The target is a PRD domain-containing protein from Fusobacterium.

Target sequence: MKELLKDVQTRLKMSDEEFDMYLPDAEHTTKILKEEKIEFLPDFKLVFYAHMISLAKRLKEDIALDCGDDCPEDEVEREAIEVSEKIIIPLAEKYKRDLNRMEIVLAAIQLQLAMEMQKEN

Starting minibinder sequence: NEEKIRKLLQLYADALYEIVEELESYSGGGDDDEEDEDVVDWARLKRYELDFIRRAFKRALKSQ

Here is the predicted structure of the unmutated complex.
Amino acid sequence: MKELLKDVQTRLKMSDEEFDMYLPDAEHTTKILKEEKIEFLPDFKLVFYAHMISLAKRLKEDIALDCGDDCPEDEVEREAIEVSEKIIIPLAEKYKRDLNRMEIVLAAIQLQLAMEMQKEN
Amino acid sequence: NEEKIRKLLQLYADALYEIVEELESYSGGGDDDEEDEDVVDWARLKRYELDFIRRAFKRALKSQ
């Protein structure tokens, strides 16, 4: 895990000081993934954590992604949405931001991908 | 299940494309020298994140 997070930091070109601010958010994410028994293939794992750290930064900076009419929540299974909510709702509360449905859906797509790939194996 | 995975990959790629275009329209003003350092760093970080994600998806698709 720490090697993967160092890879994320390098790819995002984030300083040690800034990256350290988001490590607790990555640990929270890991806790929920473990509880839900969700595992990613290596390349998708790197993608998911890069997304989650970027999300934490967006929450800290109060940046909202706009989904407009094209929010694909109906394309994602309820189980994946619920796991995404378990991860993101506490983060939104930590940074004192309103919950953004697009962020919920984006993370849920990746979570469902992981779940579907586990079934294939 | 493989069809479902392909649809999800396409859904995510489409969503990322829309986000990148939206972010680029905000930063397309061309005042890089006069912009807030925080704004410049945020856009740069977002672009690296998206490029990295795109490469990882391409690699995953080839390994199927």
């Amino acid at each position: 895990m720490k090697e993967l997070l160092k890879d994320v930091q390098t790819r995002l070109k984030m300083s040690d000081e800034e990256f350290d601010m988001y490590l607790p958010d990555a640990e929270h994410t890991t806790k929920i993934l473990k509880e839900e028994k969700i595992e990613f293939l290596p390349d998708f794992k790197l993608v998911f954590y890069a997304h989650m750290i970027s999300l934490a930064k967006r929450l800290k900076e109060d940046i909202a992604l706009d989904c407009g009419d094209d929010c694909p929540e109906d394309e994602v299974e309820r189980e994946a949405i619920e796991v995404s909510e378990k991860i993101i709702i506490p983060l939104a509360e930590k940074y004192k931001r309103d919950l953004n449905r697009m962020e919920i859906v984006l993370a849920a797509i990746q979570l469902q991908l992981a779940m579907e790939m586990q079934k294939e194996n | 299940n493989e069809e479902k995975i392909r649809k999800l990959l396409q859904l995510y790629a489409d969503a990322l494309y829309e986000i990148v275009e939206e972010l680029e329209s905000y930063s397309g003003g061309g005042d890089d020298d006069e912009e807030d350092e925080d704004v410049v760093d945020w856009a740069r970080l977002k672009r690296y994140e998206l490029d990295f994600i795109r490469r990882a998806f391409k690699r995953a698709l080839k390994s199927q």

All structures and binding outcomes here are computational predictions, not measurements.

The first mutant, L11A+E49Q+F52L, ranks lower than its parent, the starting design. It trims two hydrophobic side chains and removes a charge, but neither design has a reliable pose, so contacts cannot explain the decline.

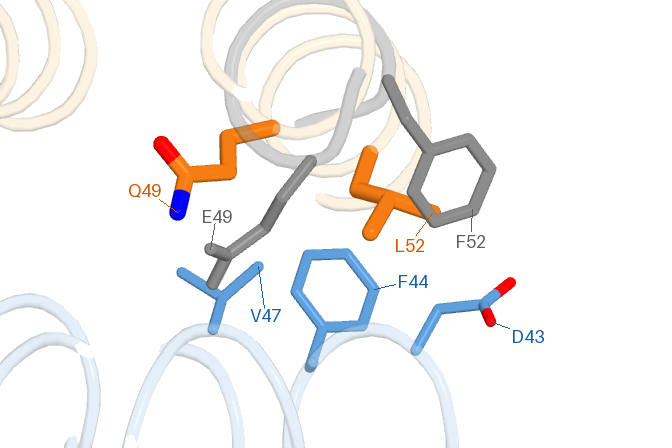
F52L and E49Q near target D43, F44 and V47, with the old binder laid onto the new pose (old side chains gray, new orange, target residues blue). Only one of the repeated predictions is pictured each time, with dashes for its possible hydrogen bonds; the text follows the consensus of the predictions, so the two can differ.

Y12K+F52M is also a poorer predicted binder. An aromatic ring gives way to a flexible chain on each helix, and the binder's placement remains too uncertain to interpret.

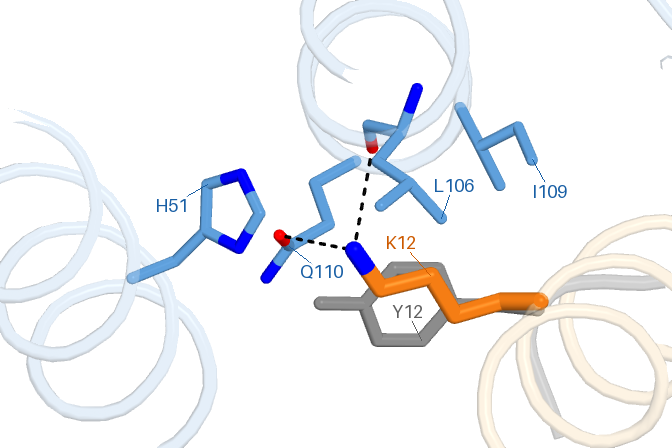
Y12K with target H51, L106, I109 and Q110.

W42I+A56L ranks higher and becomes the parent. A credible pose appears, with the binder's second helix resting I42 on target I63 and L56 on target L46 and V47. Both aliphatic side chains plausibly suit these hydrophobic patches, though their contributions cannot be separated.

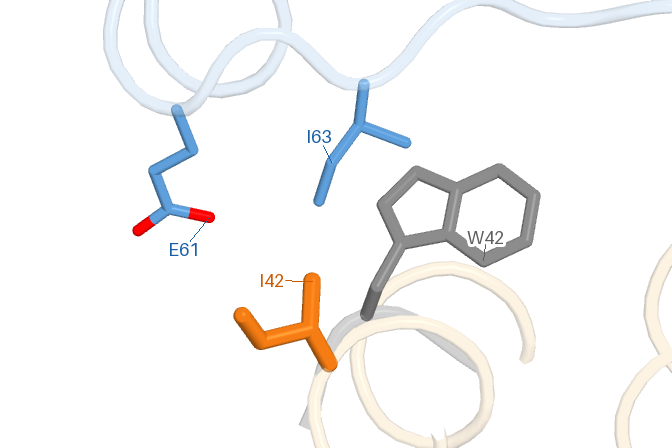
W42I near target E61 and I63, with the old binder laid onto the new pose.

With Y12R+K46L, predicted affinity increases, and both mutations are carried forward. Binder R12 keeps the tyrosine's hydrogen bonds to target H51 and Q110 and adds one to the backbone of L106. Binder K46 has a salt bridge to target E61 but lies close to the positive K57; leucine gives up both interactions and only grazes H51, R58 and L65. The pose also shifts, bringing binder L8 onto target I109 and binder L16 onto target L106, so the gain may be spread across the interface.

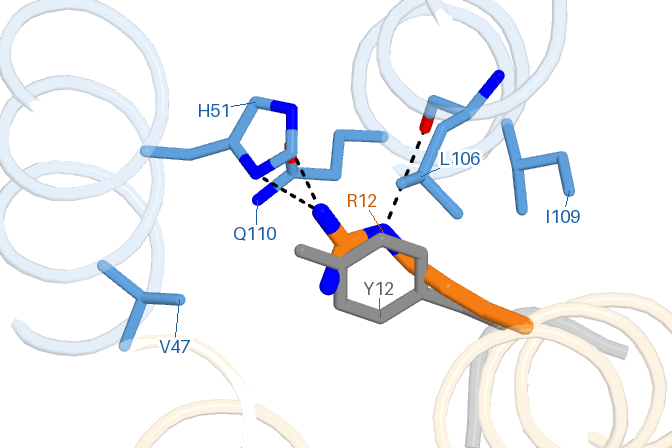
Y12R with target H51, L106, I109 and Q110.

I19Y+L56I is strongly disfavored by the calculation, and no dependable pose survives. In the parent, binder I19 lies against target L65 and M102, and binder L56 against target F44. Tyrosine may be too bulky for the first site, or a β-branched residue may fit the second poorly.

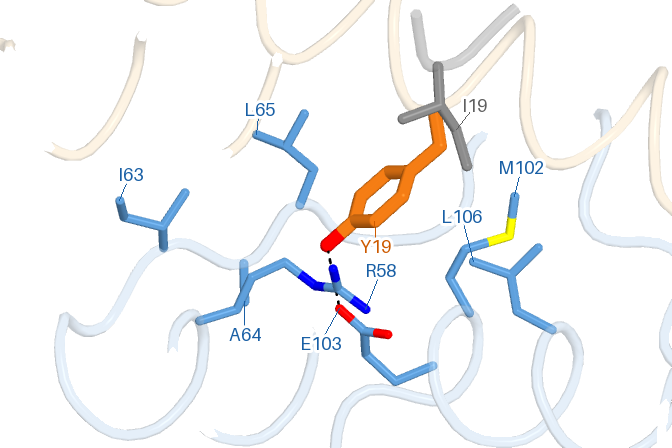
I19Y with target L65, M102 and L106.

K4L+L45I ranks far lower and leaves the binder's position uncertain. Leucine cannot replace the salt bridges from binder K4 to target E77 and E116, a plausible cost. The second mutation reshapes a side chain that lies on target L12 and S54.

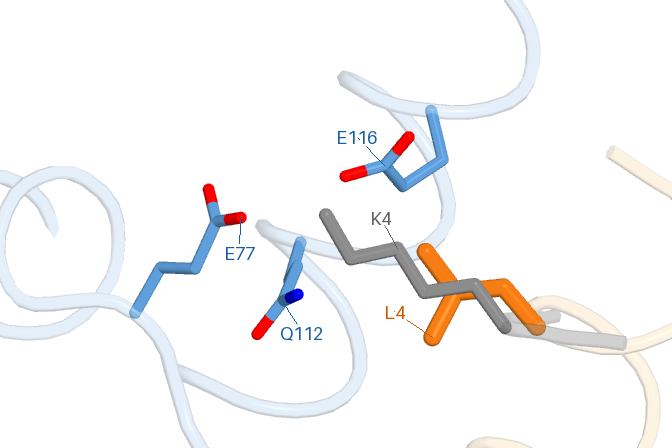
K4L with target E77, Q112 and E116.

L16V+L46I is expected to reduce affinity sharply, again without a reliable pose. The parent's L16 touches target L106, while its L46 only brushes H51, R58 and L65. Both replacements are β-branched and generally less suited to helices, which may matter as much as direct contact.

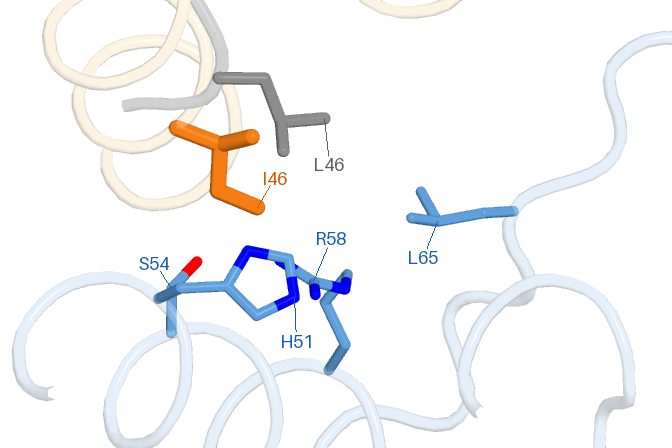
L46I laid onto the earlier design's pose, near target H51, S54, R58 and L65.

Y48V+F52M is a poorer predicted binder. Binder residue 48 leaves target R11 and V47 for L12, while residue 52 leaves D43 and F44 and settles among R11, L46, V47 and A50. The new contacts apparently do not make up for losing the two rings.

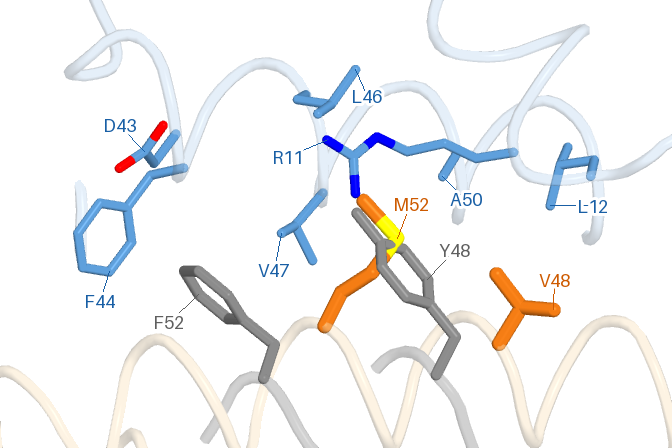
F52M and Y48V with target R11, L12, D43, F44 and V47.

With I5K+A15G+E22R, predicted affinity decreases steeply and the pose becomes unreliable. Binder I5 sits on target L113, E116 and M117, a partly hydrophobic site that may not welcome a charge. Binder A15 and E22 make only glancing contact, although glycine could also loosen the helix.

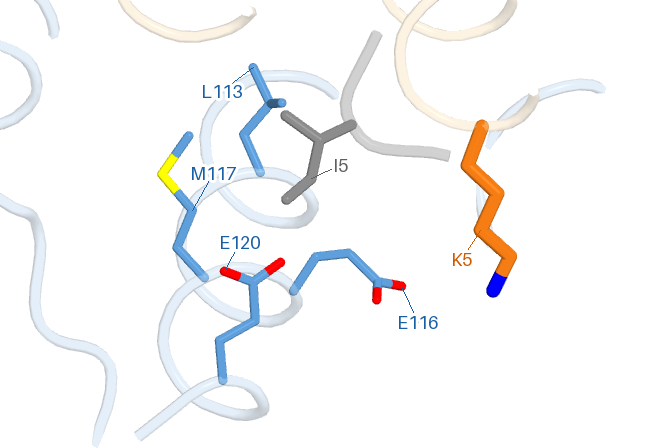
I5K laid onto the earlier design's pose, near target L113, E116 and M117.

I19L+L45R ranks far below the parent and cannot be placed with confidence. The first mutation alters the shape facing target L65 and M102. The second puts a long, positive side chain where leucine meets target L12 and S54, and repulsion from the nearby K57 is one possible cost.

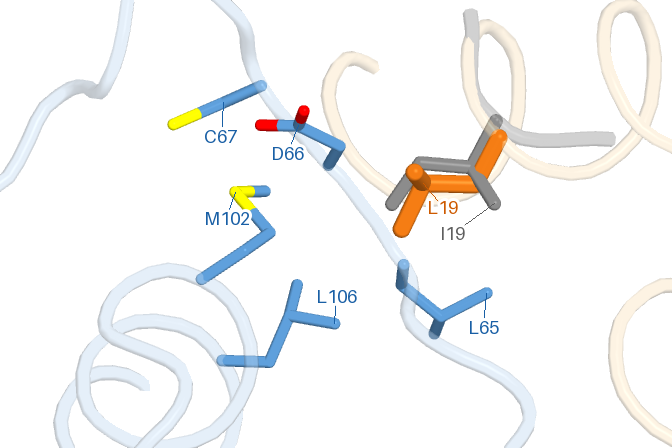
I19L with target L65, D66, M102 and L106.

F52M alone is disfavored by the calculation. The binder's phenylalanine spans target D43, F44 and V47, whereas methionine retains only V47. A broad ring seems to cover this patch better in this parent, even though the mutant gains a salt bridge from binder D41 to target K57.

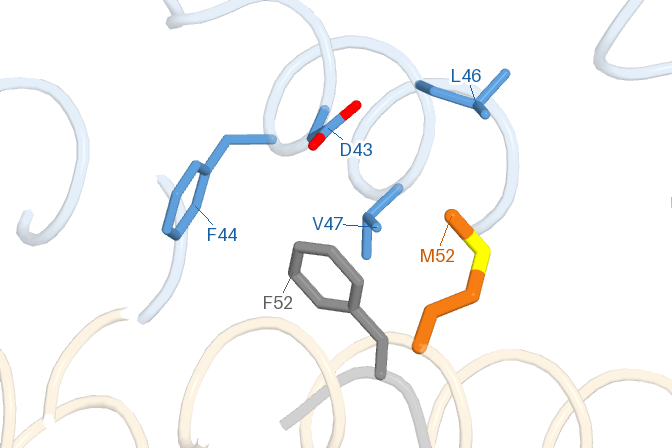
F52M with target D43, F44 and V47.

E49R makes a much poorer predicted binder, with no trustworthy pose. Binder E49 lies against target V47 and H51 and forms a hydrogen bond to the histidine. Arginine is longer, oppositely charged and unable to accept that bond with its side chain, so the site probably prefers a smaller acceptor.

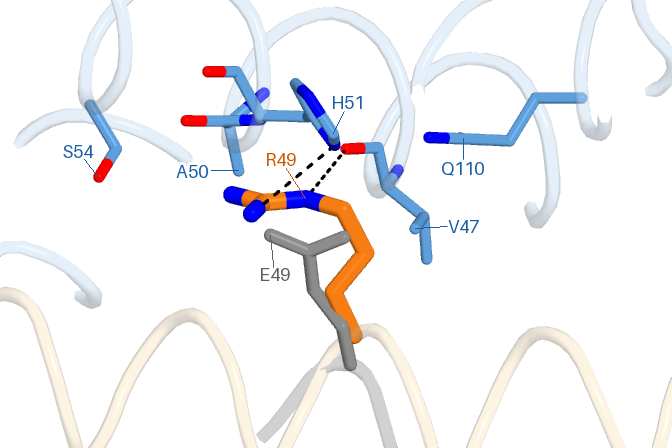
E49R with target V47, A50, H51 and Q110.

Y48H is expected to reduce affinity greatly. The binder's tyrosine rests on target R11 and V47, but histidine finds no lasting contact, and binder E49 also loses V47. Aromatic character alone seems insufficient; the larger, more hydrophobic ring probably matters.

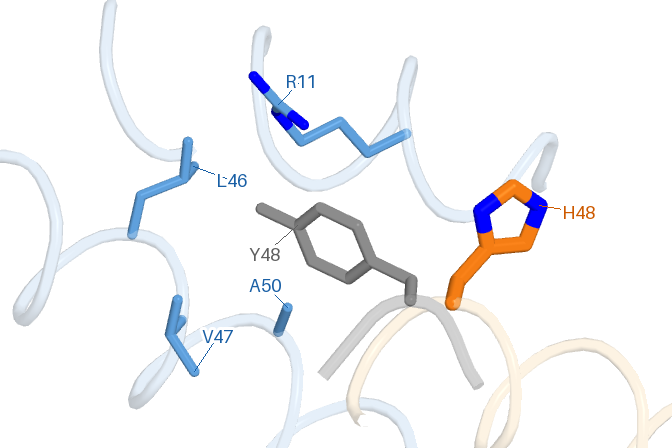
Y48H with target R11, V47 and A50.

K4L+Y48I+L56V ranks far lower. Binder L4 still touches target E116, but the salt bridges to E77 and E116 are gone. Binder residue 48 moves from target R11 and V47 to L12, as it does with valine, while binder V56 keeps target F44 and adds D43. The lost charge and ring are likely costs, though neither is isolated here.

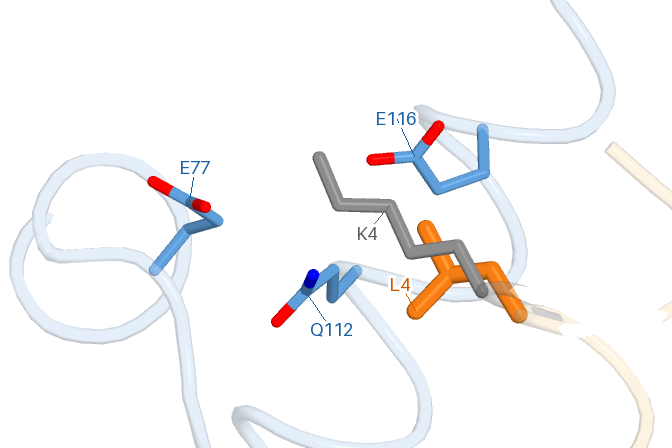
K4L with target E77, Q112 and E116.

For L8I+L9Q+L23F, predicted affinity decreases sharply and the pose is unresolved. In the parent, binder L8 covers target I109, Q112 and L113, and binder L9 also meets L113. Reshaping one and making the other polar may disrupt this hydrophobic seam. Binder L23 has only a marginal contact with target L65.

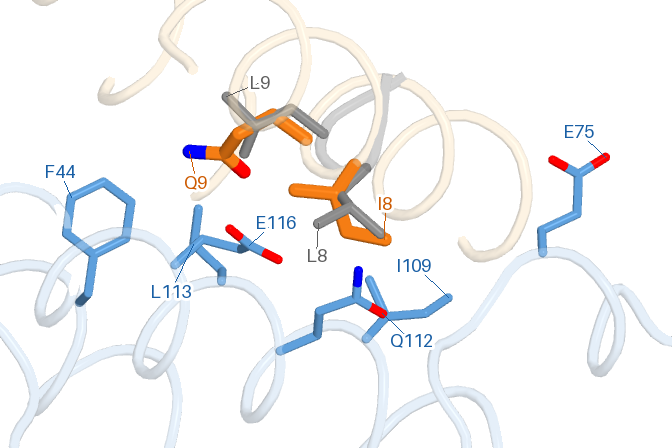
L8I and L9Q with target I109, Q112 and L113.

A15L is favored by the calculation and becomes the parent. The binder's alanine scarcely reaches target M102 and L106, whereas leucine packs against both and against P72. This single mutation appears to fill a vacant hydrophobic space while preserving a helix-friendly side chain.

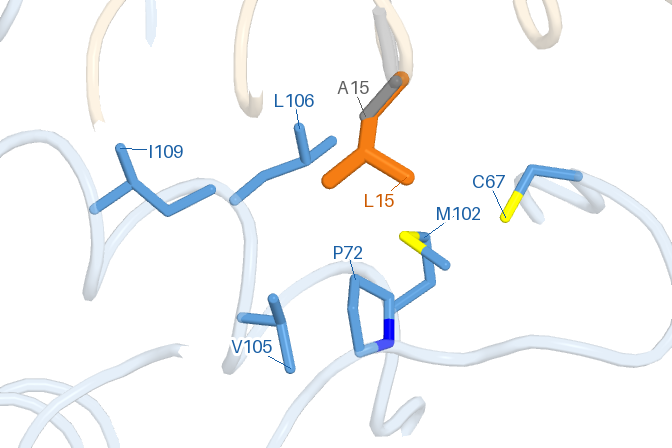
A15L with target P72, M102 and L106.

N1S+K4V ranks far lower. Binder residue 1 trades a hydrogen bond to the target's E116 backbone for bonds to E116 and E120, while binder V4 touches E116 without any salt bridge. Each mutant lacking the binder's K4 fares badly, which suggests that the charge matters, although it is never removed alone.

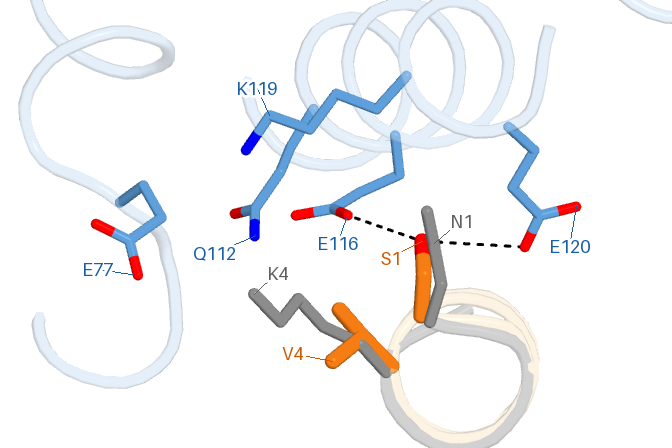
K4V and N1S with target E77, E116 and E120.

R12K+F52M leaves predicted affinity essentially unchanged, and the parent is retained. Binder K12 reproduces the hydrogen bonds to target H51, Q110 and the L106 backbone, so either long, basic side chain seems to fit this pose. Binder M52 again keeps only target V47. The contacts do not settle why its earlier penalty is not evident here.

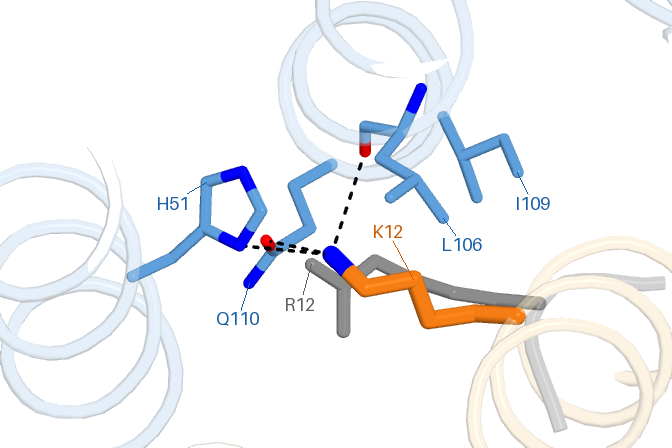
R12K with target H51, L106, I109 and Q110.

I19N+V39I+L45G is expected to enhance affinity and is carried forward. Binder N19 gives up target M102 and L106 but keeps L65 and forms a hydrogen bond to the D66 backbone, which the side chain of isoleucine cannot make. Binder residue 39 only skims target I63 before and after. Binder G45 sheds most of the leucine's packing on target L12 and S54, while binder D41 gains a salt bridge to target K57. Removing bulk may let the helix settle differently, but no single mutation can be credited.

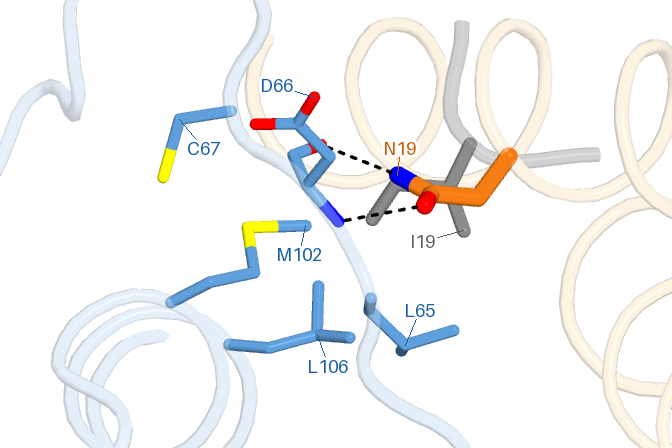
I19N with target L65, D66, M102 and L106.

This mutant is the best design overall, ranking far above the start with a confidently predicted interface. It carries Y12R+A15L+I19N+V39I+W42I+L45G+K46L+A56L.

Final sequence: NEEKIRKLLQLRADLLYENVEELESYSGGGDDDEEDEDIVDIARGLRYELDFIRRLFKRALKSQ

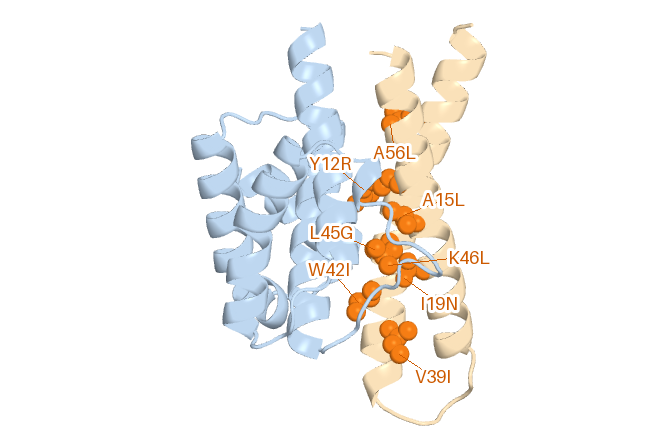
The final complex, with the target pale blue, the binder pale orange and side chains that differ from the start as orange spheres.

On the binder's first helix, the predictions favor aliphatic side chains at 5, 8, 9, 11, 15 and 16, covering the target's hydrophobic surface from L113 and M117 through I109 to L106, M102 and P72. Leucine at 15 is the one gain traced to a single mutation. Polar groups complement this strip: binder K4 pairs with target E77 and E116, arginine or lysine at binder 12 bonds to target H51, Q110 and the L106 backbone, and binder N19 reaches the target's D66 backbone.

On the second helix, the predictions favor large rings at binder 48 and 52 over target R11, V47 and F44, and an acceptor such as binder E49 for target H51. Aliphatic residues at binder 42, 46 and 56 meet target I63, L65 and F44, respectively, while binder D38 and D41 pair with target K57. A large side chain at binder 45 appears dispensable.

The binder changes that the predictions most clearly disfavor are arginine at 49 and histidine at 48, with methionine at 52 a milder liability that depends on context. Removing the charge at 4, making 5 or 9 polar, and swapping interface leucines for β-branched residues also accompany lower predicted affinity, but are tested only in combination with other mutations.